A glutamate lies among hydrophobic side chains, where strands meet helices, on a putative quinol monooxygenase from the Klebsiella/Raoultella group. This protein is the target, and the binder is an antibody Fv. All structures here are predictions, and every statement about binding is computed from them rather than measured.

Target sequence: MGMHVDLLVTLQPREDRVSELHESLLQLREASLAEPGCIDYRLGRAQSPCQKFYLSERWANEQALEKHEGMLHFIEGVQRIEACCLSVEIQKLVWSE

Starting design: VH: EVKLLESGPGLVQPSQTLSLTCTVSGFSLSIYIDSWVRQPPGKGLEWIAAIDDDDNTAYNSALKSRLSINRDTSKSQVFLKMNSLQTEDTAIYFCTRRETYLGESYWGPGTMVTVSS VL: DIQMTQSPPSLSASLGDKVTITCQASQDIGYYLAWYQQKPGKAPRQLIRYAFLLNLGTPSRFSGSGSGRDFSFSISNVASEDIASYYCLQFHSKWTFGAGTKLEIK

Computed backbone of the complex, before any changes:
């Protein structure tokens, strides 16, 4: 039974914090991919002139995501994201196909 | 902005069943845990029960035999049922949502439930 | 279930003081601890989550620290609007609130 948790995170950076956000998200991705429960963790940057960033995440189950949310790298990542972003949206998805 | 609003009977008699409804409105992340928390007059906060966006439930062990939590996602509502009410169940009952990814917490204003003959 | 021991049960401070409230968990809860403020007649308001992460709108004079079993919450430069009860909450396994700390201003 597939009980994956799929997330799409949309991040609107502050104008003067784009590079800082990018570096923070790369670090967060690296640490997140090392977690046994992380199936996929992709970072995308919108093509010019849009400044948005996107995370596409797949977690093995809800317990894996809950464990991720308690990791120091995640909590510190949230802190940096809040400092660097005007807005963050998070959607739980069901992918077609 | 997420808003929560509790509704309930106000006054109930001992041995009856309490039924509470929490209505959630506004934009909310799709990963969350909703809880009921109560507070007797002049006392501290006591967690009662929770239900998440996948319908997993958890209950306060001391109260579990009397509790049931359910939700209706089509109406954005969470329900609490508590059987066999006693006077010590008199409290303000709050519903609260924690969006689990970012950890933000939203609370309703609470609804007073008085258990008295 | 996880027990939370919160100290002190009450405290009195002068404007501008620094105050510290502690919570101890009966087992390791990692960073799964939040701090709440409740003013009389109001719903609780979460100030800090994940032990140290300030919620949006929380003044920077509030801080949290700790991990595992021992946690601290501090208010620097106490102001009159800080009159409230404060509660820790563990959310590692189910939820457990501390007994609360009532802050009064002299």
């Amino acid at each position: 039974m597939g009980m994956h948790v799929d997330l799409l995170v949309t991040l609107q950076p502050r104008e003067d914090r784009v590079s800082e956000l990018h570096e923070s998200l790369l670090q967060l991705r690296e640490a997140s991919l090392a977690e046994p429960g992380c199936i996929d963790y992709r970072l995308g940057r919108a093509q010019s002139p849009c400044q948005k960033f996107y995370l596409s995440e797949r977690w093995a189950n809800e317990q894996a995501l809950e464990k991720h949310e308690g990791m120091l790298h995640f909590i510190e990542g949230v802190q940096r994201i809040e400092a660097c972003c005007l807005s963050v949206e998070i959607q739980k998805l069901v992918w077609s196909e | 902005e997420v808003k929560l609003l509790e509704s309930g009977p106000g006054l109930v008699q001992p041995s009856q069943t309490l039924s509470l409804t929490c209505t959630v409105s506004g934009f909310s992340l799709s990963i969350y845990i909703d809880s009921w928390v109560r507070q007797p007059p002049g006392k501290g906060l006591e967690w009662i029960a929770a239900i998440d966006d996948d319908d997993n439930t958890a209950y306060n062990s001391a109260l579990k035999s009397r509790l049931s939590i359910n939700r209706d996602t089509s109406k954005s509502q969470v329900f609490l049922k508590m059987n066999s009410l006693q006077t010590e169940d008199t409290a303000i009952y709050f519903c609260t949502r924690r969006e689990t990814y970012l950890g933000e917490s939203y609370w309703g204003p609470g609804t007073m439930v008085t258990v008295s003959s | 279930d996880i027990q939370m021991t919160q100290s002190p049960p009450s405290l009195s401070a002068s404007l501008g003081d620094k105050v510290t409230i502690t919570c101890q968990a009966s087992q390791d809860i990692g960073y799964y601890l939040a701090w709440y403020q409740q003013k009389p007649g109001k719903a609780p308001r979460q100030l800090i989550r994940y032990a140290f992460l300030l919620n949006l709108g929380t003044p920077s004079r509030f801080s949290g620290s700790g991990s595992g079993r021992d946690f601290s919450f501090s208010i620097s430069n106490v102001a009159s609007e800080d009159i409230a009860s404060y509660y820790c909450l563990q959310f590692h396994s189910k939820w457990t609130f501390g007994a609360g700390t009532k802050l009064e201003i002299k």

Numbering runs sequentially along each chain, without an antibody scheme. Binder residues are marked VH or VL, and unmarked ones belong to the target, including that glutamate, Glu57. Each candidate is built on and compared with the template, the best design so far.

The first candidate combines VH p.Asp54Glu in CDR-H2 with VL p.Tyr31Ala in CDR-L1. The aspartate pairs with Lys92, close to Glu62, and the tyrosine rests on Leu72 and Ile75. Predicted affinity falls sharply, and no reliable complex emerges. Losing the ring probably leaves a hydrophobic patch uncovered, though the longer acid may share the blame.

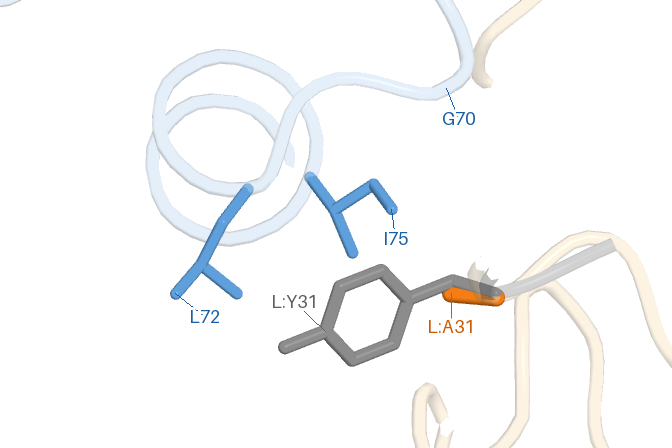
VL p.Tyr31Ala laid onto the template's pose near Leu72 and Ile75, with the old side chain gray, the new orange and target residues blue. These views use one predicted model apiece and draw its polar contacts as dashes; the description keeps to bonds found in a majority of the models.

VH p.Leu29Asn replaces a CDR-H1 leucine that lies against Ile90. The change is predicted to strengthen binding and enters the template. Asparagine keeps that contact and adds a hydrogen bond to the Ile90 backbone, while VH Tyr101 reaches Val9. An amide probably suits the polar backbone this strand exposes.

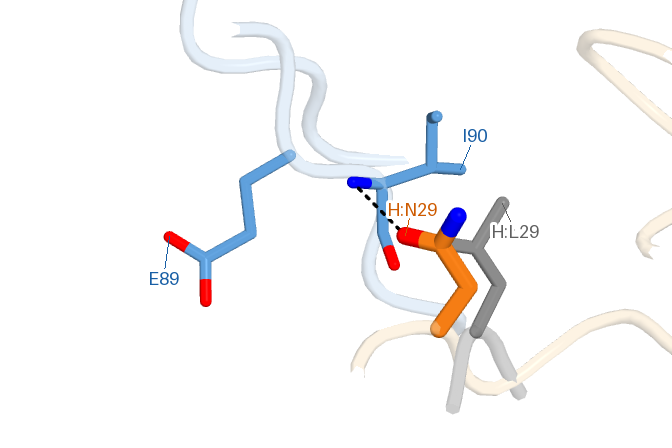
VH p.Leu29Asn beside Glu89 and Ile90.

Next door, VH p.Ser30Thr alters a serine hydrogen-bonded to the Lys92 backbone. Predicted affinity holds level, and the template stands. Threonine only grazes the target, but VH Asn29 now bonds backbone to backbone with Lys92, perhaps compensating.

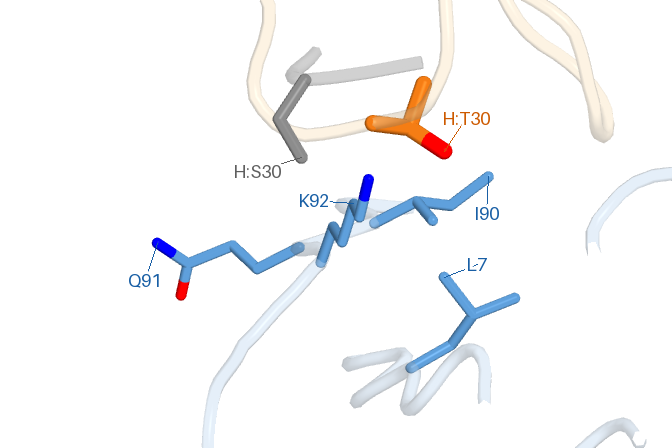
VH p.Ser30Thr among Leu7, Ile90, Gln91 and Lys92.

In CDR-H3, VH p.Tyr101Lys replaces a ring that hydrogen-bonds to Glu57 and nestles among Leu7, Val9, Leu65, Phe74 and Ile90. Binding is predicted to weaken. Lysine forms a salt bridge with Glu57 but loses Val9 and Leu65. The charge pair apparently cannot repay the cost of putting a slender, charged chain in a largely hydrophobic pocket.

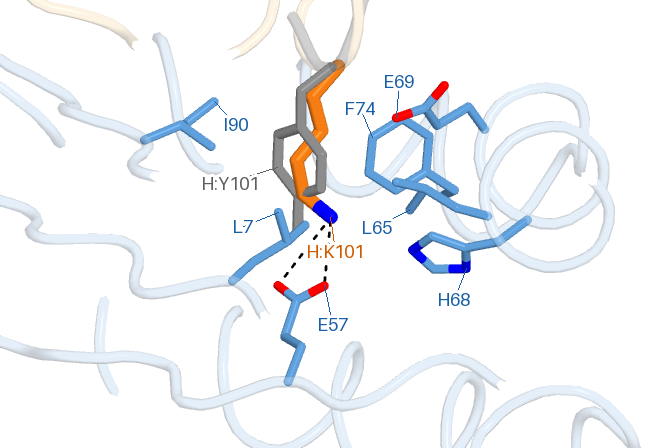
VH p.Tyr101Lys with Glu57, Leu7, Phe74 and Ile90.

VL p.Phe52His changes the CDR-L2 ring lying across Leu72, Ile75 and Glu76. Predicted affinity falls steeply. No dependable pose remains to inspect, but a smaller, more polar ring is plausibly a poor cover for this greasy helix face.

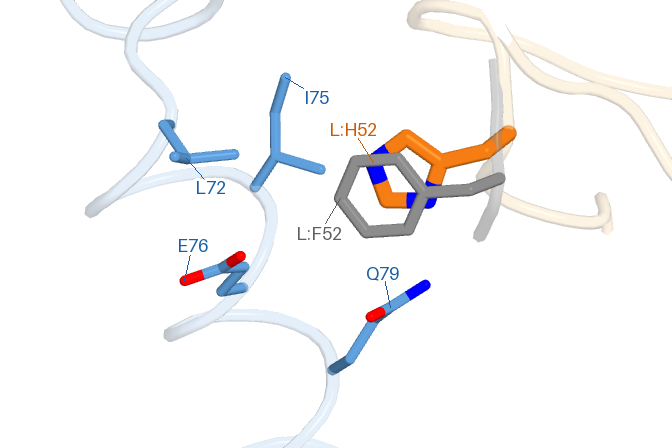
VL p.Phe52His near Leu72, Ile75 and Glu76.

Another candidate pairs VH p.Ile31Met, at a contact with Leu7 and Ile90, with VL p.Leu53Tyr, at a contact with Ile75, Val78 and Gln79. Together they are predicted to weaken binding. Both keep their partners, with methionine adding Lys92 and tyrosine a hydrogen bond to Glu82. However, VH Leu102 shifts from Val88 and Ile90 toward Phe74 and Ile75, which may outweigh those gains.

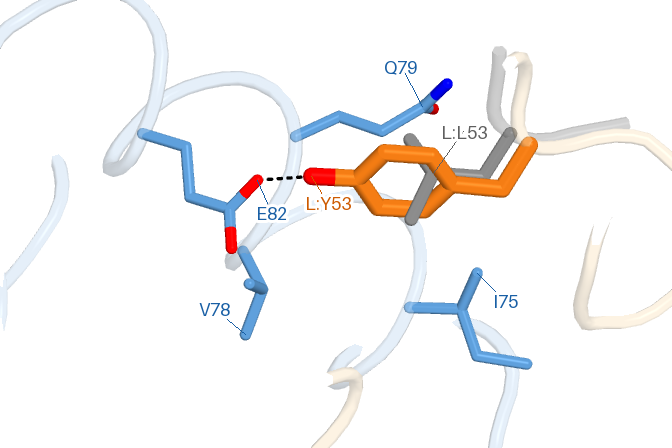
VL p.Leu53Tyr beside Ile75, Val78, Gln79 and Glu82.

VH p.Asp53Tyr, VL p.Tyr32Trp, VL p.Phe52Val and VL p.His92Arg come together. The old residues respectively pair with Lys92, hydrogen-bond to the Glu66 and Gly70 backbones, cover Leu72 and Ile75, and brush Glu66. Predicted affinity falls. Tyrosine and tryptophan offer packing in place of polar bonds, valine scarcely reaches Ile75, and arginine stays peripheral. Any of these losses could contribute.

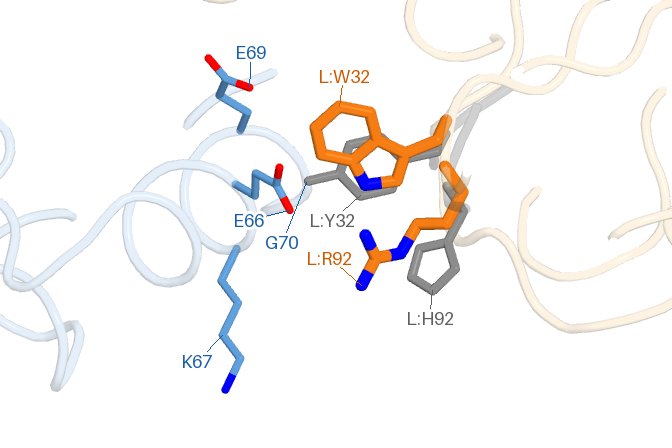
VL p.Tyr32Trp and VL p.His92Arg near Glu66, Glu69 and Gly70.

The next candidate carries VH p.Ile31Thr, VH p.Asp54Gln, VH p.Thr100Ile and the framework change VL p.Arg49Asp. In the template, isoleucine contacts Leu7 and Ile90, aspartate pairs with Lys92, threonine grazes Glu69, and arginine pairs with Glu82. The set is predicted to weaken binding severely, leaving no credible pose. Placing an acid opposite Glu82 is one suspect, but the effects cannot be separated.

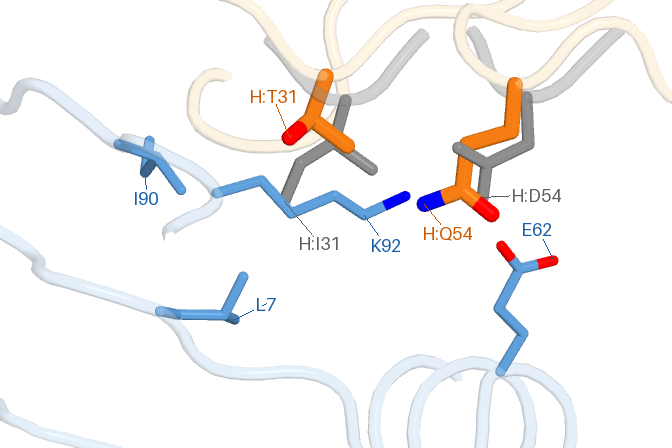
VH p.Ile31Thr and VH p.Asp54Gln laid onto the template's pose near Leu7, Glu62, Ile90 and Lys92.

VL p.Arg49His, on its own, replaces the arginine that forms a salt bridge with Glu82. The predicted result is weaker binding. Histidine makes only glancing contact with Val78 and Glu82, suggesting that arginine's reach and positive charge matter here.

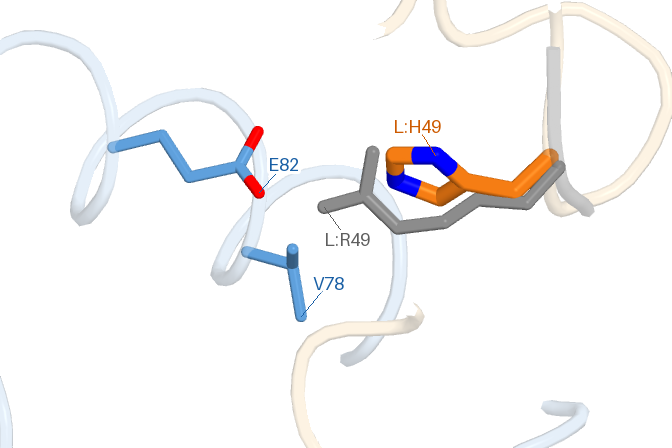
VL p.Arg49His beside Val78 and Glu82.

Back in CDR-H1, VH p.Ser28Thr alters a residue with no stable contact, and VH p.Ile31Leu alters the one against Leu7 and Ile90. Predicted affinity rises, and both join the template. The threonine backbone hydrogen-bonds to Gln91, and leucine extends to Lys92. Between them, VH Ser30 gains hydrogen bonds to Gln91 and the Ile90 backbone. The pair seems to seat the loop more closely along the strand.

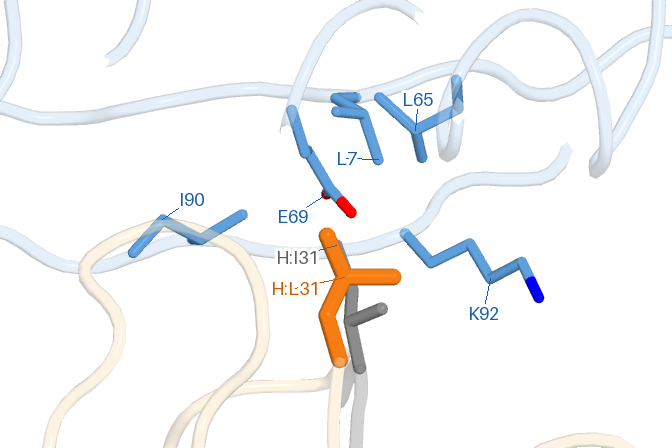
VH p.Ile31Leu among Leu7, Ile90 and Lys92.

VH p.Glu104Arg reverses a CDR-H3 charge that sits near the similarly negative Glu82. Predicted binding is essentially unchanged, so the glutamate stays. Arginine does form a salt bridge with Glu82, but the benefit may be small because VL Arg49 already partners that acid.

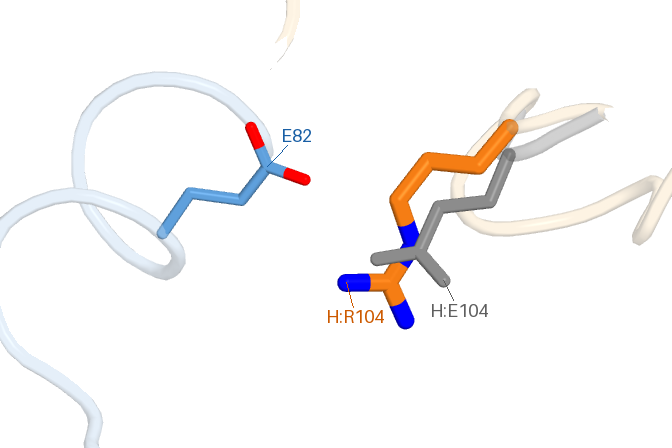
VH p.Glu104Arg opposite Glu82.

VH p.Thr100His, at a light contact with Glu69, accompanies VL p.Phe52Gly, at the ring over Leu72 and Ile75. Here predicted affinity falls a long way. Histidine packs and hydrogen-bonds with Glu69, while glycine holds no lasting contact. Given the earlier result for VL p.Phe52His alone, the missing ring is the likelier cause.

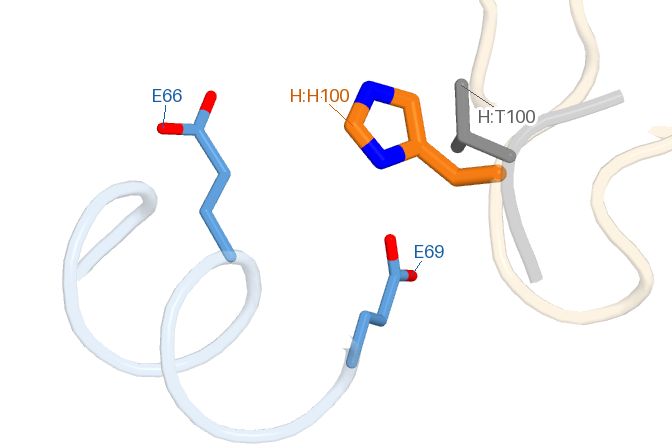
VH p.Thr100His near Glu66 and Glu69.

VH p.Ser30Thr returns with VH p.Asp54Ser. The serine lies along the strand from Ile90 to Lys92, and the aspartate sits between Lys92 and Glu62. Predicted affinity stays about the same, and neither change is kept. Threonine retains the bonds to the target backbone but loses Gln91. The new serine hydrogen-bonds to both Glu62 and Lys92, giving up a salt bridge while removing a repulsion. These trades may cancel.

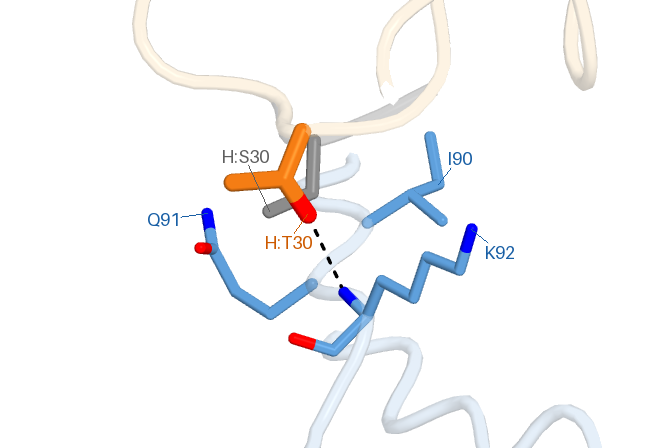
VH p.Ser30Thr along Ile90, Gln91 and Lys92.

VL p.Tyr50Phe removes the hydroxyl from a CDR-L2 ring resting on Ile75. This is predicted to weaken binding. Phenylalanine keeps Ile75 and adds Glu69, while VH Ser30 and VH Leu31 lose some packing against the strand. The contacts do not readily explain why the hydroxyl matters.

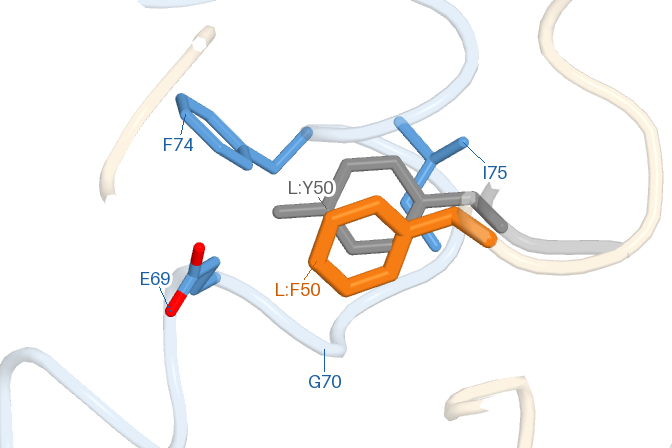
VL p.Tyr50Phe near Glu69, Phe74 and Ile75.

A further candidate combines VH p.Asn29Leu, VH p.Asp54His, VH p.Leu102Met and VL p.Tyr31Trp. The outgoing residues respectively bond to the Ile90 backbone, pair with Lys92, contact Val78, Val88 and Ile90, and cover Leu72 and Ile75. Predicted affinity falls drastically, and the complex cannot be placed with confidence. Restoring leucine undoes an earlier gain, and the larger side chains may crowd the interface.

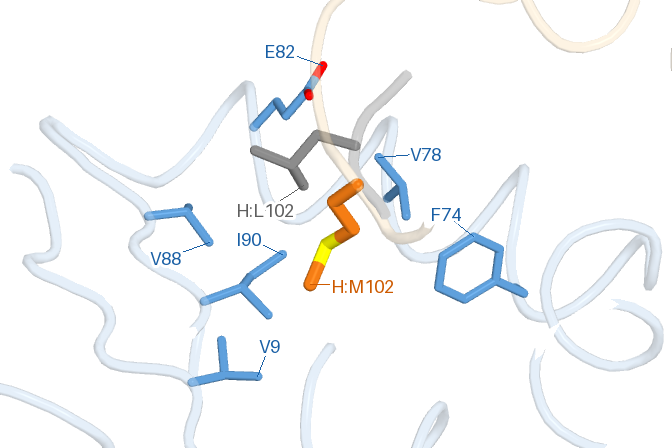
VH p.Leu102Met near Val78, Val88 and Ile90.

VH p.Thr100Ser, at the edge of Glu69, is paired with VL p.Tyr50Gln, against Ile75. The prediction is for weaker binding. Serine remains marginal, and glutamine keeps Ile75 while bonding to the Glu69 backbone. Meanwhile, VH Asn29 and VH Ser30 lose hydrogen bonds to Ile90 and Gln91. As with phenylalanine, replacing this tyrosine may disturb the fit across the interface.

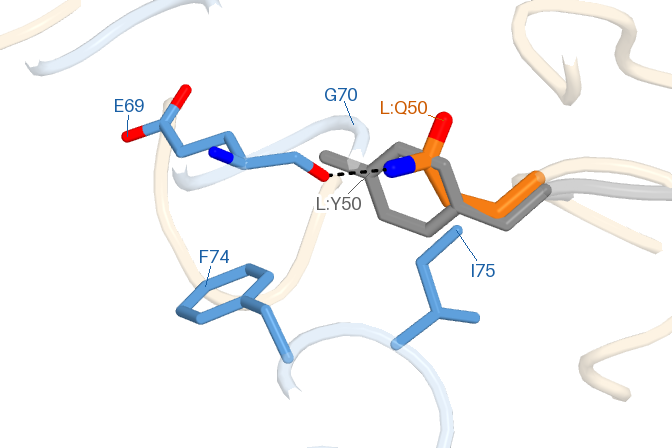
VL p.Tyr50Gln near Glu69, Phe74 and Ile75.

In CDR-L1, VL p.Gly30Val adds a side chain where there is no steady contact, and VL p.Tyr32Phe alters the ring hydrogen-bonded to the Glu66 and Gly70 backbones. The pair is predicted to strengthen binding and is carried forward. Valine settles on Gly70, phenylalanine spreads over Glu66, Glu69 and Gly70, and VL Tyr50 reaches Phe74. Because glycine leaves the helix surface open, close packing may more than replace the lost hydrogen bonds.

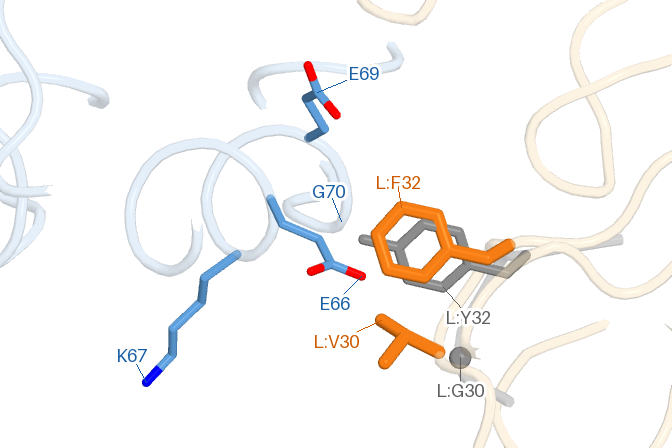
VL p.Gly30Val and VL p.Tyr32Phe over Glu66, Glu69 and Gly70.

VH p.Asp54Ser and VH p.Glu104Arg reappear with the CDR-H3 changes VH p.Arg98Leu and VH p.Glu99Asp. VH Asp54 pairs with Lys92 near Glu62, VH Glu104 faces Glu82, VH Arg98 has no regular contact, and VH Glu99 skims Ile90. Predicted affinity rises, making this the template. Serine links Glu62 and Lys92, arginine pairs with Glu82, and neither leucine nor the new aspartate holds a contact. Relieving both repulsions may help, but the serine and arginine each appeared in a neutral candidate before, so an indirect effect on loop shape is also possible.

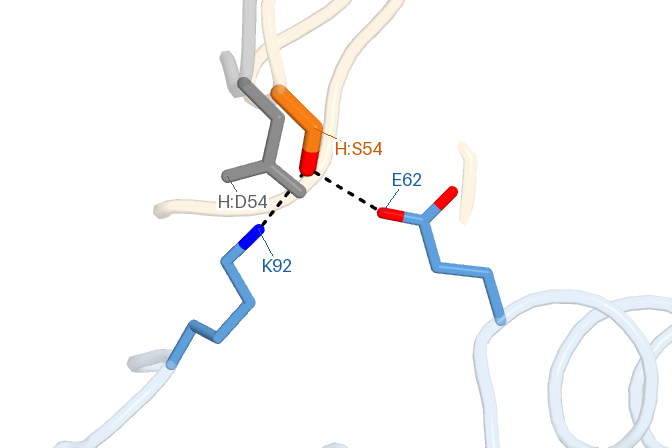
VH p.Asp54Ser between Glu62 and Lys92.

This candidate is the best overall, with a confidently modelled interface and predicted binding far stronger than at the start.

Final design: VH: EVKLLESGPGLVQPSQTLSLTCTVSGFTNSLYIDSWVRQPPGKGLEWIAAIDDSDNTAYNSALKSRLSINRDTSKSQVFLKMNSLQTEDTAIYFCTRLDTYLGRSYWGPGTMVTVSS VL: DIQMTQSPPSLSASLGDKVTITCQASQDIVYFLAWYQQKPGKAPRQLIRYAFLLNLGTPSRFSGSGSGRDFSFSISNVASEDIASYYCLQFHSKWTFGAGTKLEIK

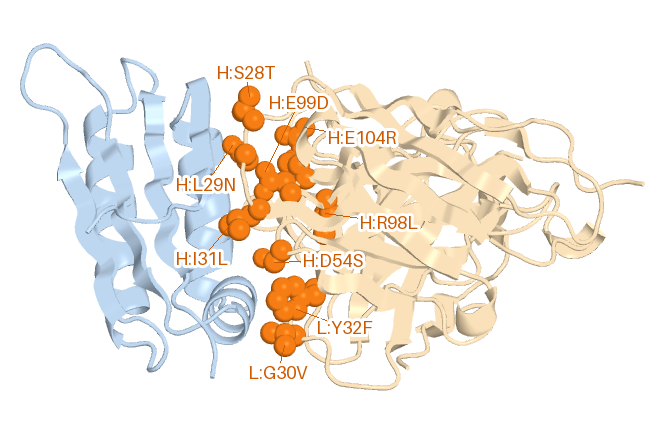
The final complex, with the target pale blue, the binder pale orange and side chains that differ from the start as orange spheres.

The predictions favor a tyrosine at VH 101, filling the pocket of Leu7, Val9, Phe74 and Ile90 and hydrogen-bonding to Glu57. Along the strand from Ile90 to Lys92, they favor small polar residues that can bond to the backbone, as VH Thr28, VH Asn29 and VH Ser30 do, flanked by leucines at VH 31 and VH 102. The helix bearing Leu72 and Ile75 suits aromatic cover, particularly VL Phe52 and VL Tyr50 with its hydroxyl, supported by VL Tyr31. Gly70 accepts close nonpolar packing from VL Val30 and VL Phe32.

Among the charged contacts, the models favor VL Arg49 opposite Glu82, and the best design has a short, neutral hydrogen-bonding residue at VH 54 between Glu62 and Lys92. They argue against shrinking the ring at VL 52, putting lysine in the pocket, or shortening the arginine at VL 49. Larger residues at VH 54 also warrant caution, although they appeared only alongside other changes. A new hydrogen bond or salt bridge is not expected to help if it costs the packing around it.